Side-chain replacements in an antibody against a Shewanella toxin

The target is a type II toxin-antitoxin system RelE/ParE family toxin from Shewanella algae.

Target sequence, whose residues carry no prefix: MNMNYSVVWEDDGVSDRLQHIEHLFENAGEAVAVKANNKVSSATDLLSASPYMGVGWSGKGRRLNIPALKISLFYSVDDEMKEVRISRMLHNSIRL

Starting antibody Fv, with the heavy (H:) and light (L:) chains each numbered sequentially: VH: EVQLQESGPSLVKPSQTLSLTCSVTGDSITRNYWNWIRKFPGNKLEYMGYISLSGRTSYNPSLESRISITRDTSKNQYYLQLNSVTTEDTATYFCARLNFDAYFDYWGQGTTLTVSS VL: QAVVTQESALTTSPGETVTLTCRSSTGAFTDGYIANWVQEKPDHLFTGLIGGTTRRMPGVPARFSGSLIGDKAALTITGAQTEDEAIYFCALLRISSVVFGGGTKLTVL

The two are predicted to dock like this:
């Protein structure tokens, strides 16, 4: 039986991720955008298996860095529902 | 909950322009990818194209000379125009949302459009 | 350019495991393309099943799973049920392009 947590993207996180794809498509081309999106999926696969692998961030929130993309996922863990909830995906230079 | 609803005429004459509207509630069309897909008699499904969250369009190359997808963000609607239709364009037309994880997660009910004289 | 090929029809029985396949003429699934699986039931009822090749859409029964088998995308139904009788479409996706297969009519007898 798979003990992995479900990954749930909140609306702002969905918007962040899609804007990242659009930006890369417009400025670097489809192949780059696809590869970057696959790296995000790989990172969330790791979170599904290891929800606490990110570092603590502001209160109960957590942050997982994706160094190759210079992007961080901001998320929380709901152990009761077995969910990892992605609230934001932001470039590392962007604060809150 | 996200809902998509197609609207437009059910009958169009050959050589005219087919025009359809997709009305979206529960999400903003400035988020995700907004698609048009059609199903022909005989159960073949054809992808037509999308308009992205930023308004960028991408079309099926077989339709590129005839298709236009536009939007009105203030009405939260996006539109399909297909020029110079023939009876081969008779189909049920669907709008659908595609998210980043490649789910076509929300579909309209479809609207059947017949091209006939 | 790519042609996506699916079995035209398959027959199974309740409780059996059945696998539907999806092949790209270009072999594109290893080159960043993603498979999407969609179910159509009577009266044009479309339901997304699988995205990202392996990711089950929330609310989709656990008996549905997506995978890669060699250079093909696969939809496996473990323990088929009579309500699974439907047409199943595979789509090959990249950001700028989406190509549907011809659909597989699954009969559950």
């Amino acid at each position: 039986m798979n003990m992995n947590y479900s990954v749930v993207w909140e609306d702002d996180g969905v918007s962040d991720r899609l804007q990242h794809i659009e930006h890369l498509f417009e400025n670097a081309g489809e192949a780059v955008a696809v590869k970057a999106n696959n790296k995000v999926s790989s990172a969330t696969d790791l979170l599904s298996a290891s929800p606490y692998m990110g570092v603590g961030w502001s209160g109960k929130g957590r942050r997982l860095n994706i160094p190759a993309l210079k992007i961080s996922l901001f998320y929380s863990v709901d152990d009761e529902m077995k969910e990892v909830r992605i609230s934001r995906m932001l470039h590392n230079s962007i604060r809150l | 909950e996200v809902q998509l609803q197609e609207s437009g005429p059910s009958l169009v004459k050959p050589s005219q322009t087919l025009s359809l509207t997709c009305s979206v509630t529960g999400d903003s069309i400035t988020r995700n990818y907004w698609n048009w897909i059609r199903k022909f008699p005989g159960n073949k499904l054809e992808y037509m194209g999308y308009i992205s969250l930023s308004g960028r369009t991408s079309y099926n190359p077989s339709l590129e000379s005839r298709i236009s997808i536009t939007r009105d963000t203030s009405k939260n609607q996006y539109y399909l125009q297909l020029n110079s239709v023939t009876t081969e364009d008779t189909a049920t037309y669907f709008c659908a949302r595609l998210n980043f994880d490649a789910y076509f997660d929300y579909w309209g009910q479809g609207t059947t459009l017949t091209v006939s004289s | 350019q790519a042609v996506v090929t699916q079995e035209s029809a398959l027959t199974t029985s309740p409780g059996e495991t059945v696998t539907l396949t999806c092949r790209s003429s270009t072999g594109a699934f290893t080159d960043g393309y993603i498979a999407n699986w969609v179910q159509e039931k009577p009266d044009h009822l479309f339901t997304g099943l699988i995205g990202g090749t392996t990711r089950r859409m929330p609310g989709v029964p656990a008996r549905f799973s997506g995978s890669l088998i060699g250079d093909k995308a696969a939809l496996t139904i473990t323990g088929a049920q009579t309500e699974d009788e439907a047409i199943y479409f595979c789509a090959l996706l990249r950001i700028s392009s989406v190509v549907f297969g011809g659909g597989t009519k699954l009969t559950v007898l």

All structures and binding outcomes here are computed predictions, and none has been checked by experiment.

Would L:R55L make the binder better? In the starting design, the first baseline, this CDR-L2 arginine forms a salt bridge with the target's D45. Probably not; predicted binding looks unchanged. The leucine makes no steady contact with the target, while elsewhere H:S54 gains packing against E22 and a hydrogen bond to E26. The bridge to D45 seems dispensable, as exposed charge pairs often are when water can stand in for either partner. The baseline stays.

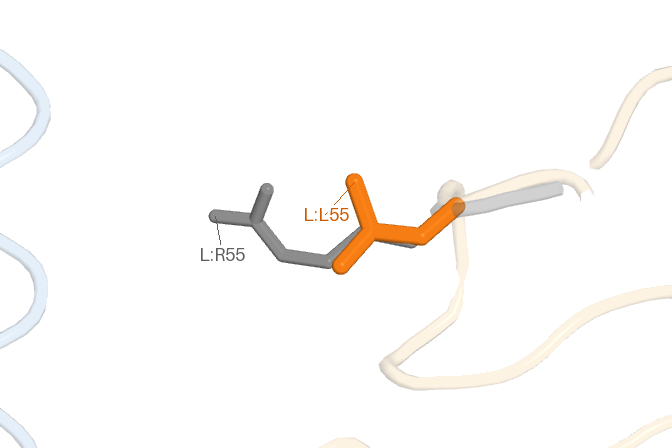
L:R55L with the old binder laid onto the new pose, the old side chain gray and the new one orange, and no target residue (blue in these close-ups) near enough to be drawn. In every panel, a dashed line is a polar contact in that particular model; the text counts only contacts that most of the models share.

Is there any binding benefit from L:R55K together with L:V98A? The arginine pairs with D45, and the valine, in CDR-L3, has no steady contact with the target. The prediction is no benefit and no harm. Neither new residue holds on to the target, so even a lysine, which keeps the positive charge, fails to keep the bridge. This again suggests that the pairing with D45 adds little, and neither replacement is kept.

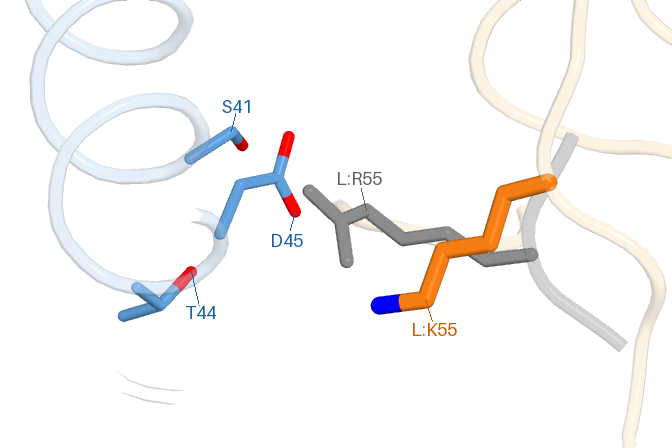
L:R55K beside the target's S41, T44 and D45.

Does H:L53F do anything to binding at all? This CDR-H2 leucine rests against L18, Q19 and E22 on a target helix. Yes, it strengthens predicted binding. The phenylalanine packs against L18 and E22, and elsewhere in the interface L:Y33 picks up a contact with V34. A broad nonpolar ring plausibly suits L18 and the hydrocarbon stem of E22, although the light-chain contact may contribute too. H:L53F joins the baseline.

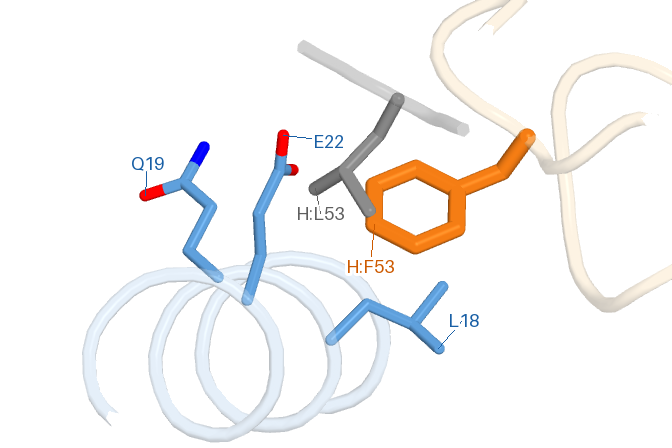
H:L53F beside the target's L18, Q19 and E22.

Does H:S54K give this binder better predicted affinity than the baseline has? The serine, next along CDR-H2, now only grazes E22. No, the predicted affinity is about equal. The lysine reaches E26 and forms a salt bridge, a sensible match for this acidic stretch of helix. The cost of ordering a flexible side chain and stripping water from two charges may cancel the gain. The serine stays.

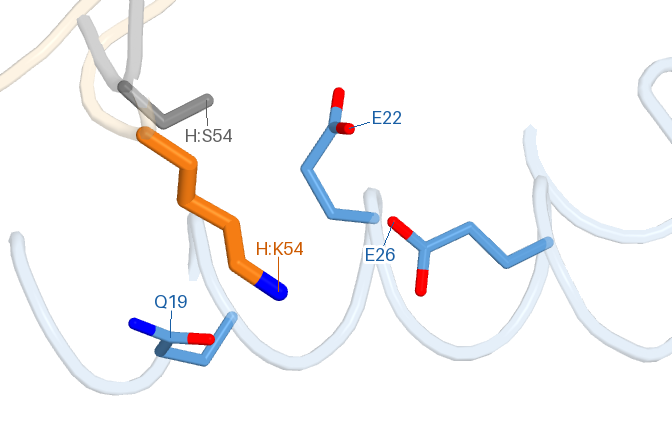
H:S54K beside the target's Q19, E22 and E26.

Could L:G32W with L:R55N boost the binder's hold on the target? The CDR-L1 glycine lies just within reach of V34 and N38, and the arginine now only brushes S41 and D45. No, the pair is predicted to reduce binding sharply, and the model can no longer place the antibody with confidence. Since L:R55 has already tolerated two replacements, suspicion falls on the tryptophan, which may be too bulky for a spot where glycine sits close to the helix. The two effects cannot be separated, however, and both replacements are dropped.

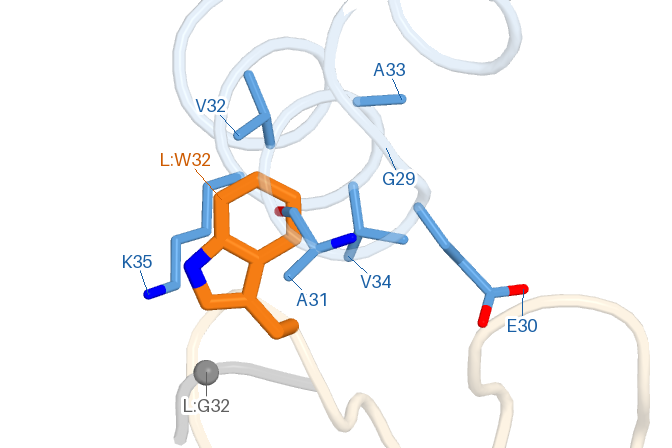
L:G32W laid onto the earlier design's pose, beside the target's G29 through K35.

Would H:F53Y with L:R55H make the binder better? The phenylalanine packs against L18 and E22, while the arginine has only a faint contact with S41 and D45. Probably not; predicted binding looks far worse, and no reliable bound arrangement emerges. Tyrosine adds just a hydroxyl to the ring, but that polar group could be costly if it is buried without a partner or crowds the helix. This is tentative, because the histidine arrives with it. The baseline stands.

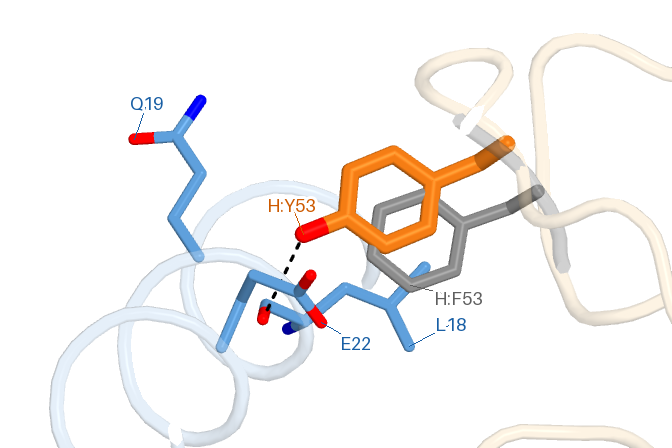
H:F53Y beside the target's L18, Q19 and E22.

Is there any binding benefit from H:F100R? This CDR-H3 phenylalanine nestles among W9, V14, R17 and L18, and its backbone forms a hydrogen bond with N37. None; it is predicted to be a severe liability, leaving the antibody's position on the target uncertain. Arginine would put a charge into a largely nonpolar pocket, next to the already positive R17. As the only replacement here, it points to the phenylalanine as an anchor of the interface, and that residue stays.

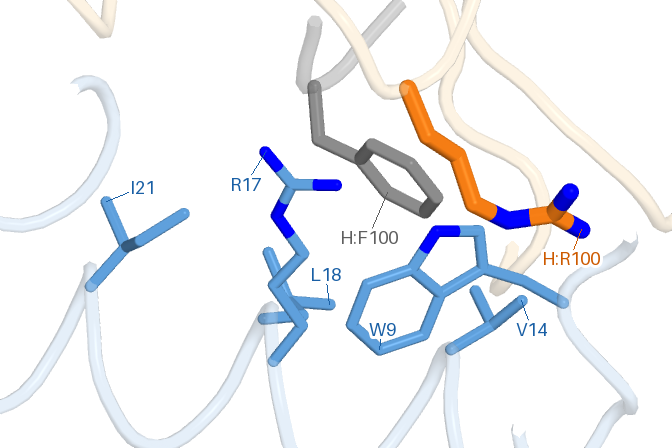
H:F100R beside the target's W9, V14, R17, L18 and I21.

Do H:R56Q and H:F100D together do anything to binding? The CDR-H2 arginine forms salt bridges with E22 and E26, and the phenylalanine fills the pocket of W9, V14, R17 and L18 while bonding to N37 through its backbone. Yes, they greatly weaken predicted binding, and the model finds no trustworthy complex. Aspartate might seem a partner for R17, but it is short, strongly hydrated and unable to replace the ring's packing. Neutral glutamine also gives up the charge pairing with the glutamates. Either loss could matter, and neither replacement is kept.

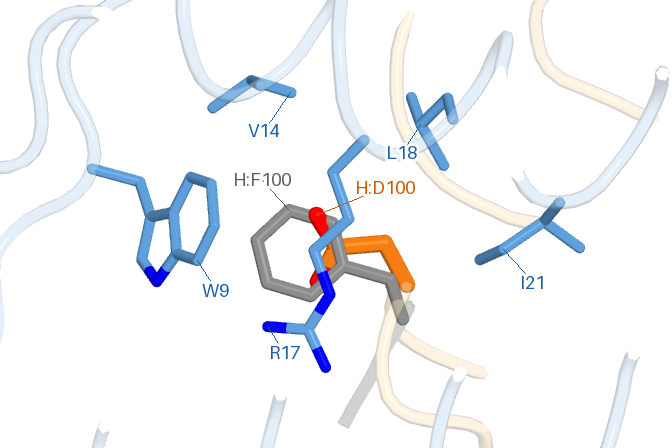
H:F100D laid onto the earlier design's pose, beside the target's W9, V14, R17, L18 and I21.

Do H:D101H and L:S96N give this binder better predicted affinity than the baseline has? The CDR-H3 aspartate forms a salt bridge with R17 and a hydrogen bond with S41, and the CDR-L3 serine bonds to E30 through both backbone and side chain. No, the predicted affinity is far poorer, with no dependable binding geometry. Histidine removes a negative charge and adds bulk beside the anchor, while asparagine may not reproduce the close fit of a small hydroxyl against E30. Which matters more is unresolved, and both are discarded.

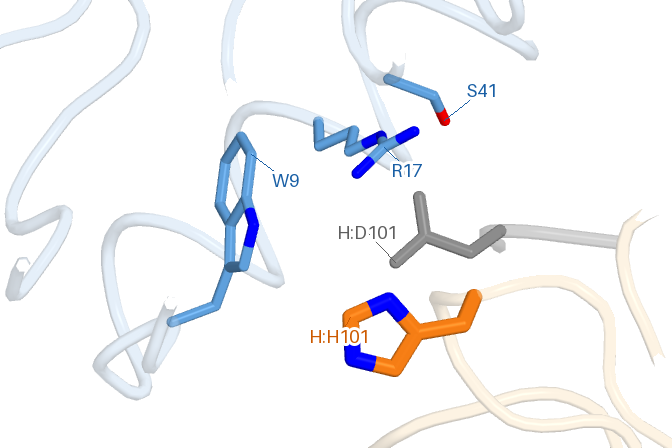
H:D101H beside the target's W9, R17 and S41.

Could H:F53D boost the binder's hold on the target? The ring it replaces lies against L18 and E22. No, predicted binding falls drastically, and the antibody no longer settles convincingly on the target. Aspartate offers L18 little nonpolar surface and brings a negative charge close to E22. Taken with the leucine, phenylalanine and tyrosine results, this suggests that the position prefers a purely hydrocarbon side chain. The baseline is unchanged.

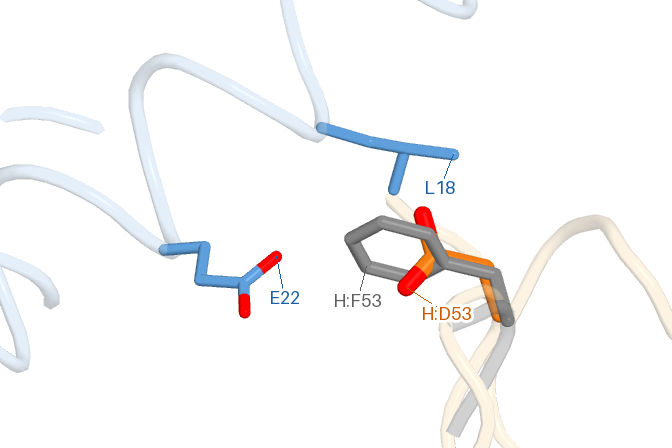
H:F53D laid onto the earlier design's pose, beside the target's L18 and E22.

Would H:S54R with L:R55H make the binder better? The serine makes slight contact with E22, as the light-chain arginine does with S41 and D45. Probably not; predicted binding looks much the same. The new arginine bridges to E26, just as lysine did, and the histidine has no steady contact. An extra charge pair at this spot again seems to earn little. The histidine's apparent harmlessness also makes H:F53Y the likelier cause of the earlier drop when those two were combined. Neither replacement is carried forward.

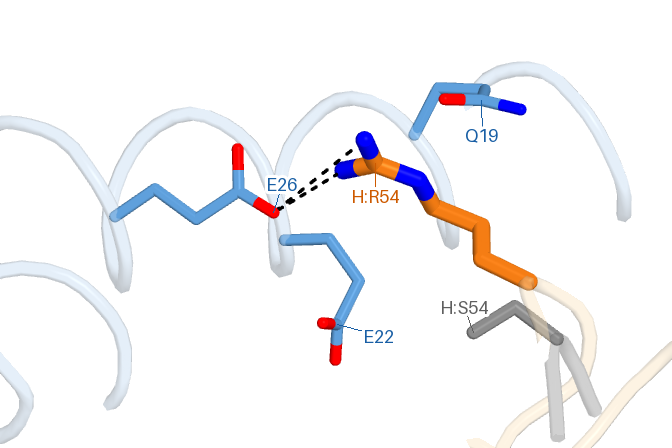
H:S54R beside the target's Q19, E22 and E26.

Is there any binding benefit from H:A102P? This CDR-H3 alanine, two residues past the anchoring phenylalanine, has no steady contact with the target. Yes, there is a predicted benefit. The proline makes no steady contact either, and its neighbor H:D101 loses the salt bridge with R17, so the contacts do not explain the gain. Proline restricts backbone rotation and may hold the loop in a shape suited to binding. H:A102P enters the baseline.

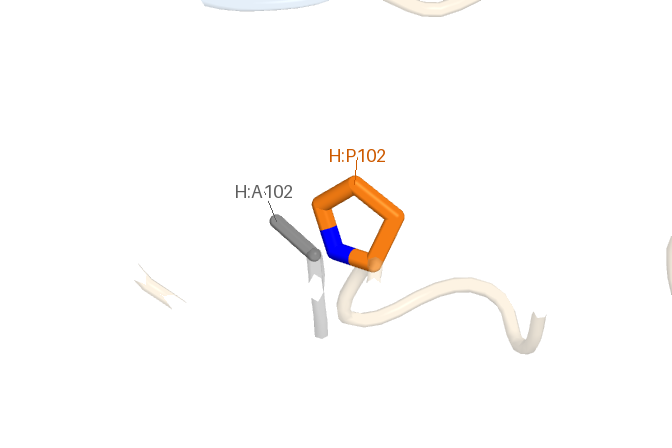
H:A102P, with no target residue near enough to be drawn.

Do H:N32W and H:F100H together do anything to binding? The CDR-H1 asparagine skims V14 and L18, while the phenylalanine packs against those two, W9 and R17, and keeps its backbone bond to N37. Yes, they weaken predicted binding. The histidine retains W9, R17 and the N37 bond but loses V14 and L18, and the tryptophan packs against V14. A smaller, more polar ring probably fills the pocket less well, though the tryptophan could also be crowding it. Both are left behind.

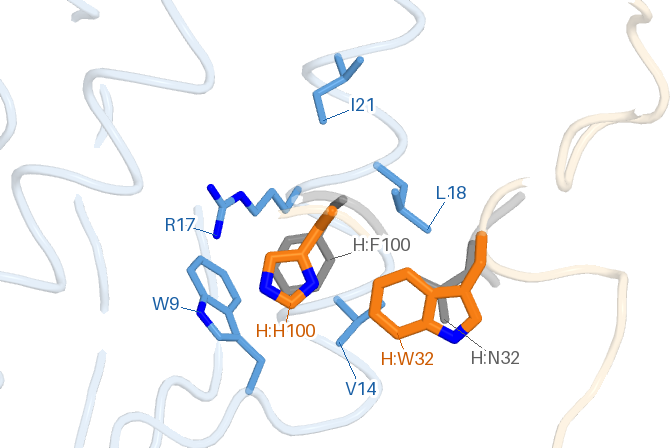
H:F100H and H:N32W beside the target's W9, V14, R17, L18 and I21.

Does L:I95R give this binder better predicted affinity than the baseline has? This CDR-L3 isoleucine packs among I21, F25, E30, A33 and V34, with a backbone hydrogen bond to E30. No, the predicted affinity is poorer. The arginine keeps only the packing and backbone bond with E30, and neighboring L:S96 loses both its hydrogen bonds to that glutamate. H:R56 gains a bridge to E26, which evidently does not compensate. A branched nonpolar side chain appears to suit this second hydrophobic patch and to help seat the loop, so the isoleucine stays.

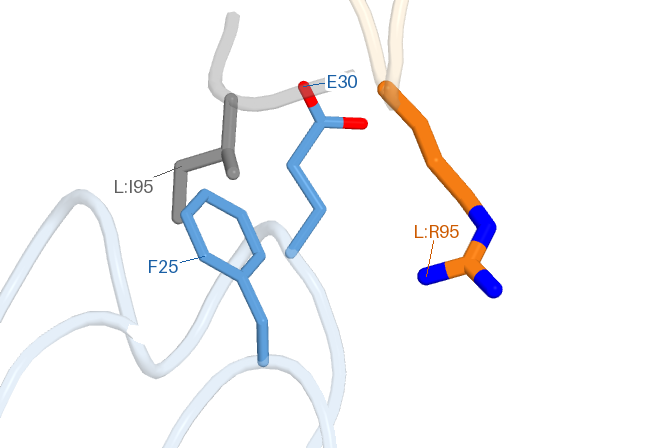
L:I95R with the old binder laid onto the new pose, beside the target's F25 and E30.

Could L:S96Y boost the binder's hold on the target? The serine rests against F25 and bonds to E30 through its backbone and its hydroxyl. No, it is predicted to reduce binding. The tyrosine still packs against F25, but both bonds to E30 disappear, while H:R56 again picks up E26. The large ring probably keeps the loop from approaching E30 closely, and its hydroxyl may sit too far out to stand in for serine's. The baseline keeps the serine.

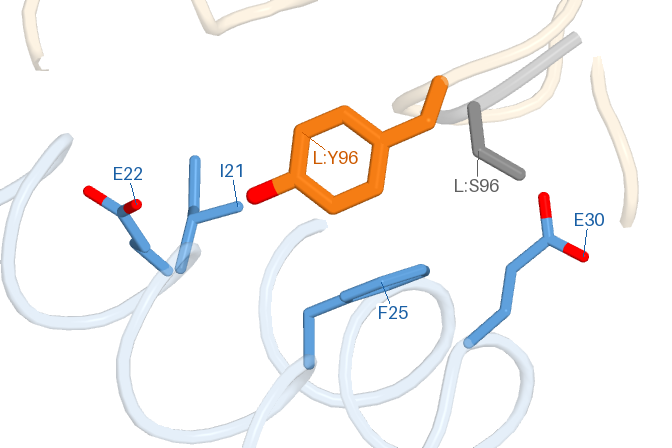
L:S96Y beside the target's I21, E22, F25 and E30.

Would H:F53L with H:Y103E make the binder better? The phenylalanine now packs against L18, Q19 and E22, and the CDR-H3 tyrosine has no steady target contact. Probably, yes; predicted binding improves. The restored leucine touches the same three residues, and the glutamate has no steady contact. H:Y33 and H:S52 gain hydrogen bonds to E22, and H:S54 packs against it. In exchange, H:Y33 leaves L18, and L:I95 stops packing against E30 and A33. The binder may be settling more snugly around E22, but neither replacement can take the credit alone, especially as phenylalanine earlier outdid leucine here. Both are kept.

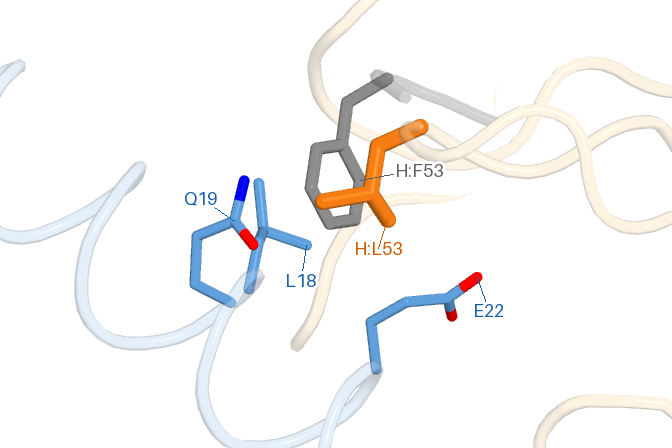
H:F53L beside the target's L18, Q19 and E22.

This candidate is the best overall, with a confidently modelled interface and far better predicted binding than the starting design. Because H:L53 has been restored, it differs from the start only by H:A102P and H:Y103E, neither of which makes steady contact with the target.

Final sequence: VH: EVQLQESGPSLVKPSQTLSLTCSVTGDSITRNYWNWIRKFPGNKLEYMGYISLSGRTSYNPSLESRISITRDTSKNQYYLQLNSVTTEDTATYFCARLNFDPEFDYWGQGTTLTVSS VL: QAVVTQESALTTSPGETVTLTCRSSTGAFTDGYIANWVQEKPDHLFTGLIGGTTRRMPGVPARFSGSLIGDKAALTITGAQTEDEAIYFCALLRISSVVFGGGTKLTVL

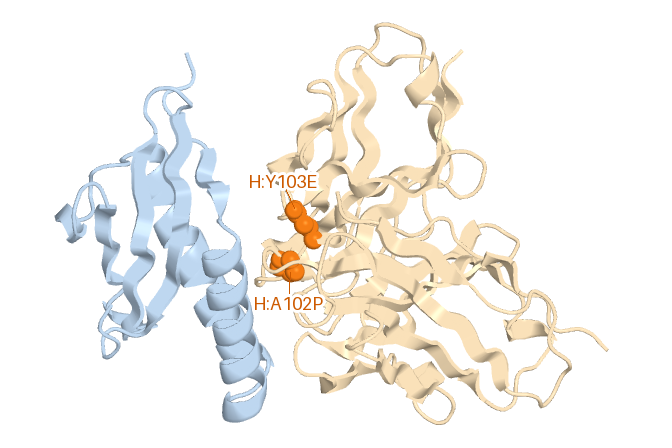
The whole final complex, with the target pale blue, the binder pale orange and the side chains that differ from the start shown as orange spheres.

Against this target, the predictions favor three nonpolar contacts: phenylalanine at H:100 among W9, V14, R17 and L18, leucine or phenylalanine at H:53 against L18 and E22, and isoleucine at L:95 against F25 and V34. Around them, the best model meets the target's acidic residues with hydrogen-bond donors and positive charges. H:Y33, H:S52, H:S54 and H:R56 surround E22, L:R94 and the small L:S96 hold E30, and H:R31 pairs with D11. Behind the contact surface, the predictions favor proline at H:102, and glutamate at H:103 when combined with H:L53.

They argue against charged side chains at the three nonpolar positions and a bulky ring at L:96. Tyrosine at H:53 and tryptophan at L:32 are also suspect, though each was seen only in a pair. Adding a salt bridge from H:54, or preserving the one from L:55, brings little predicted return.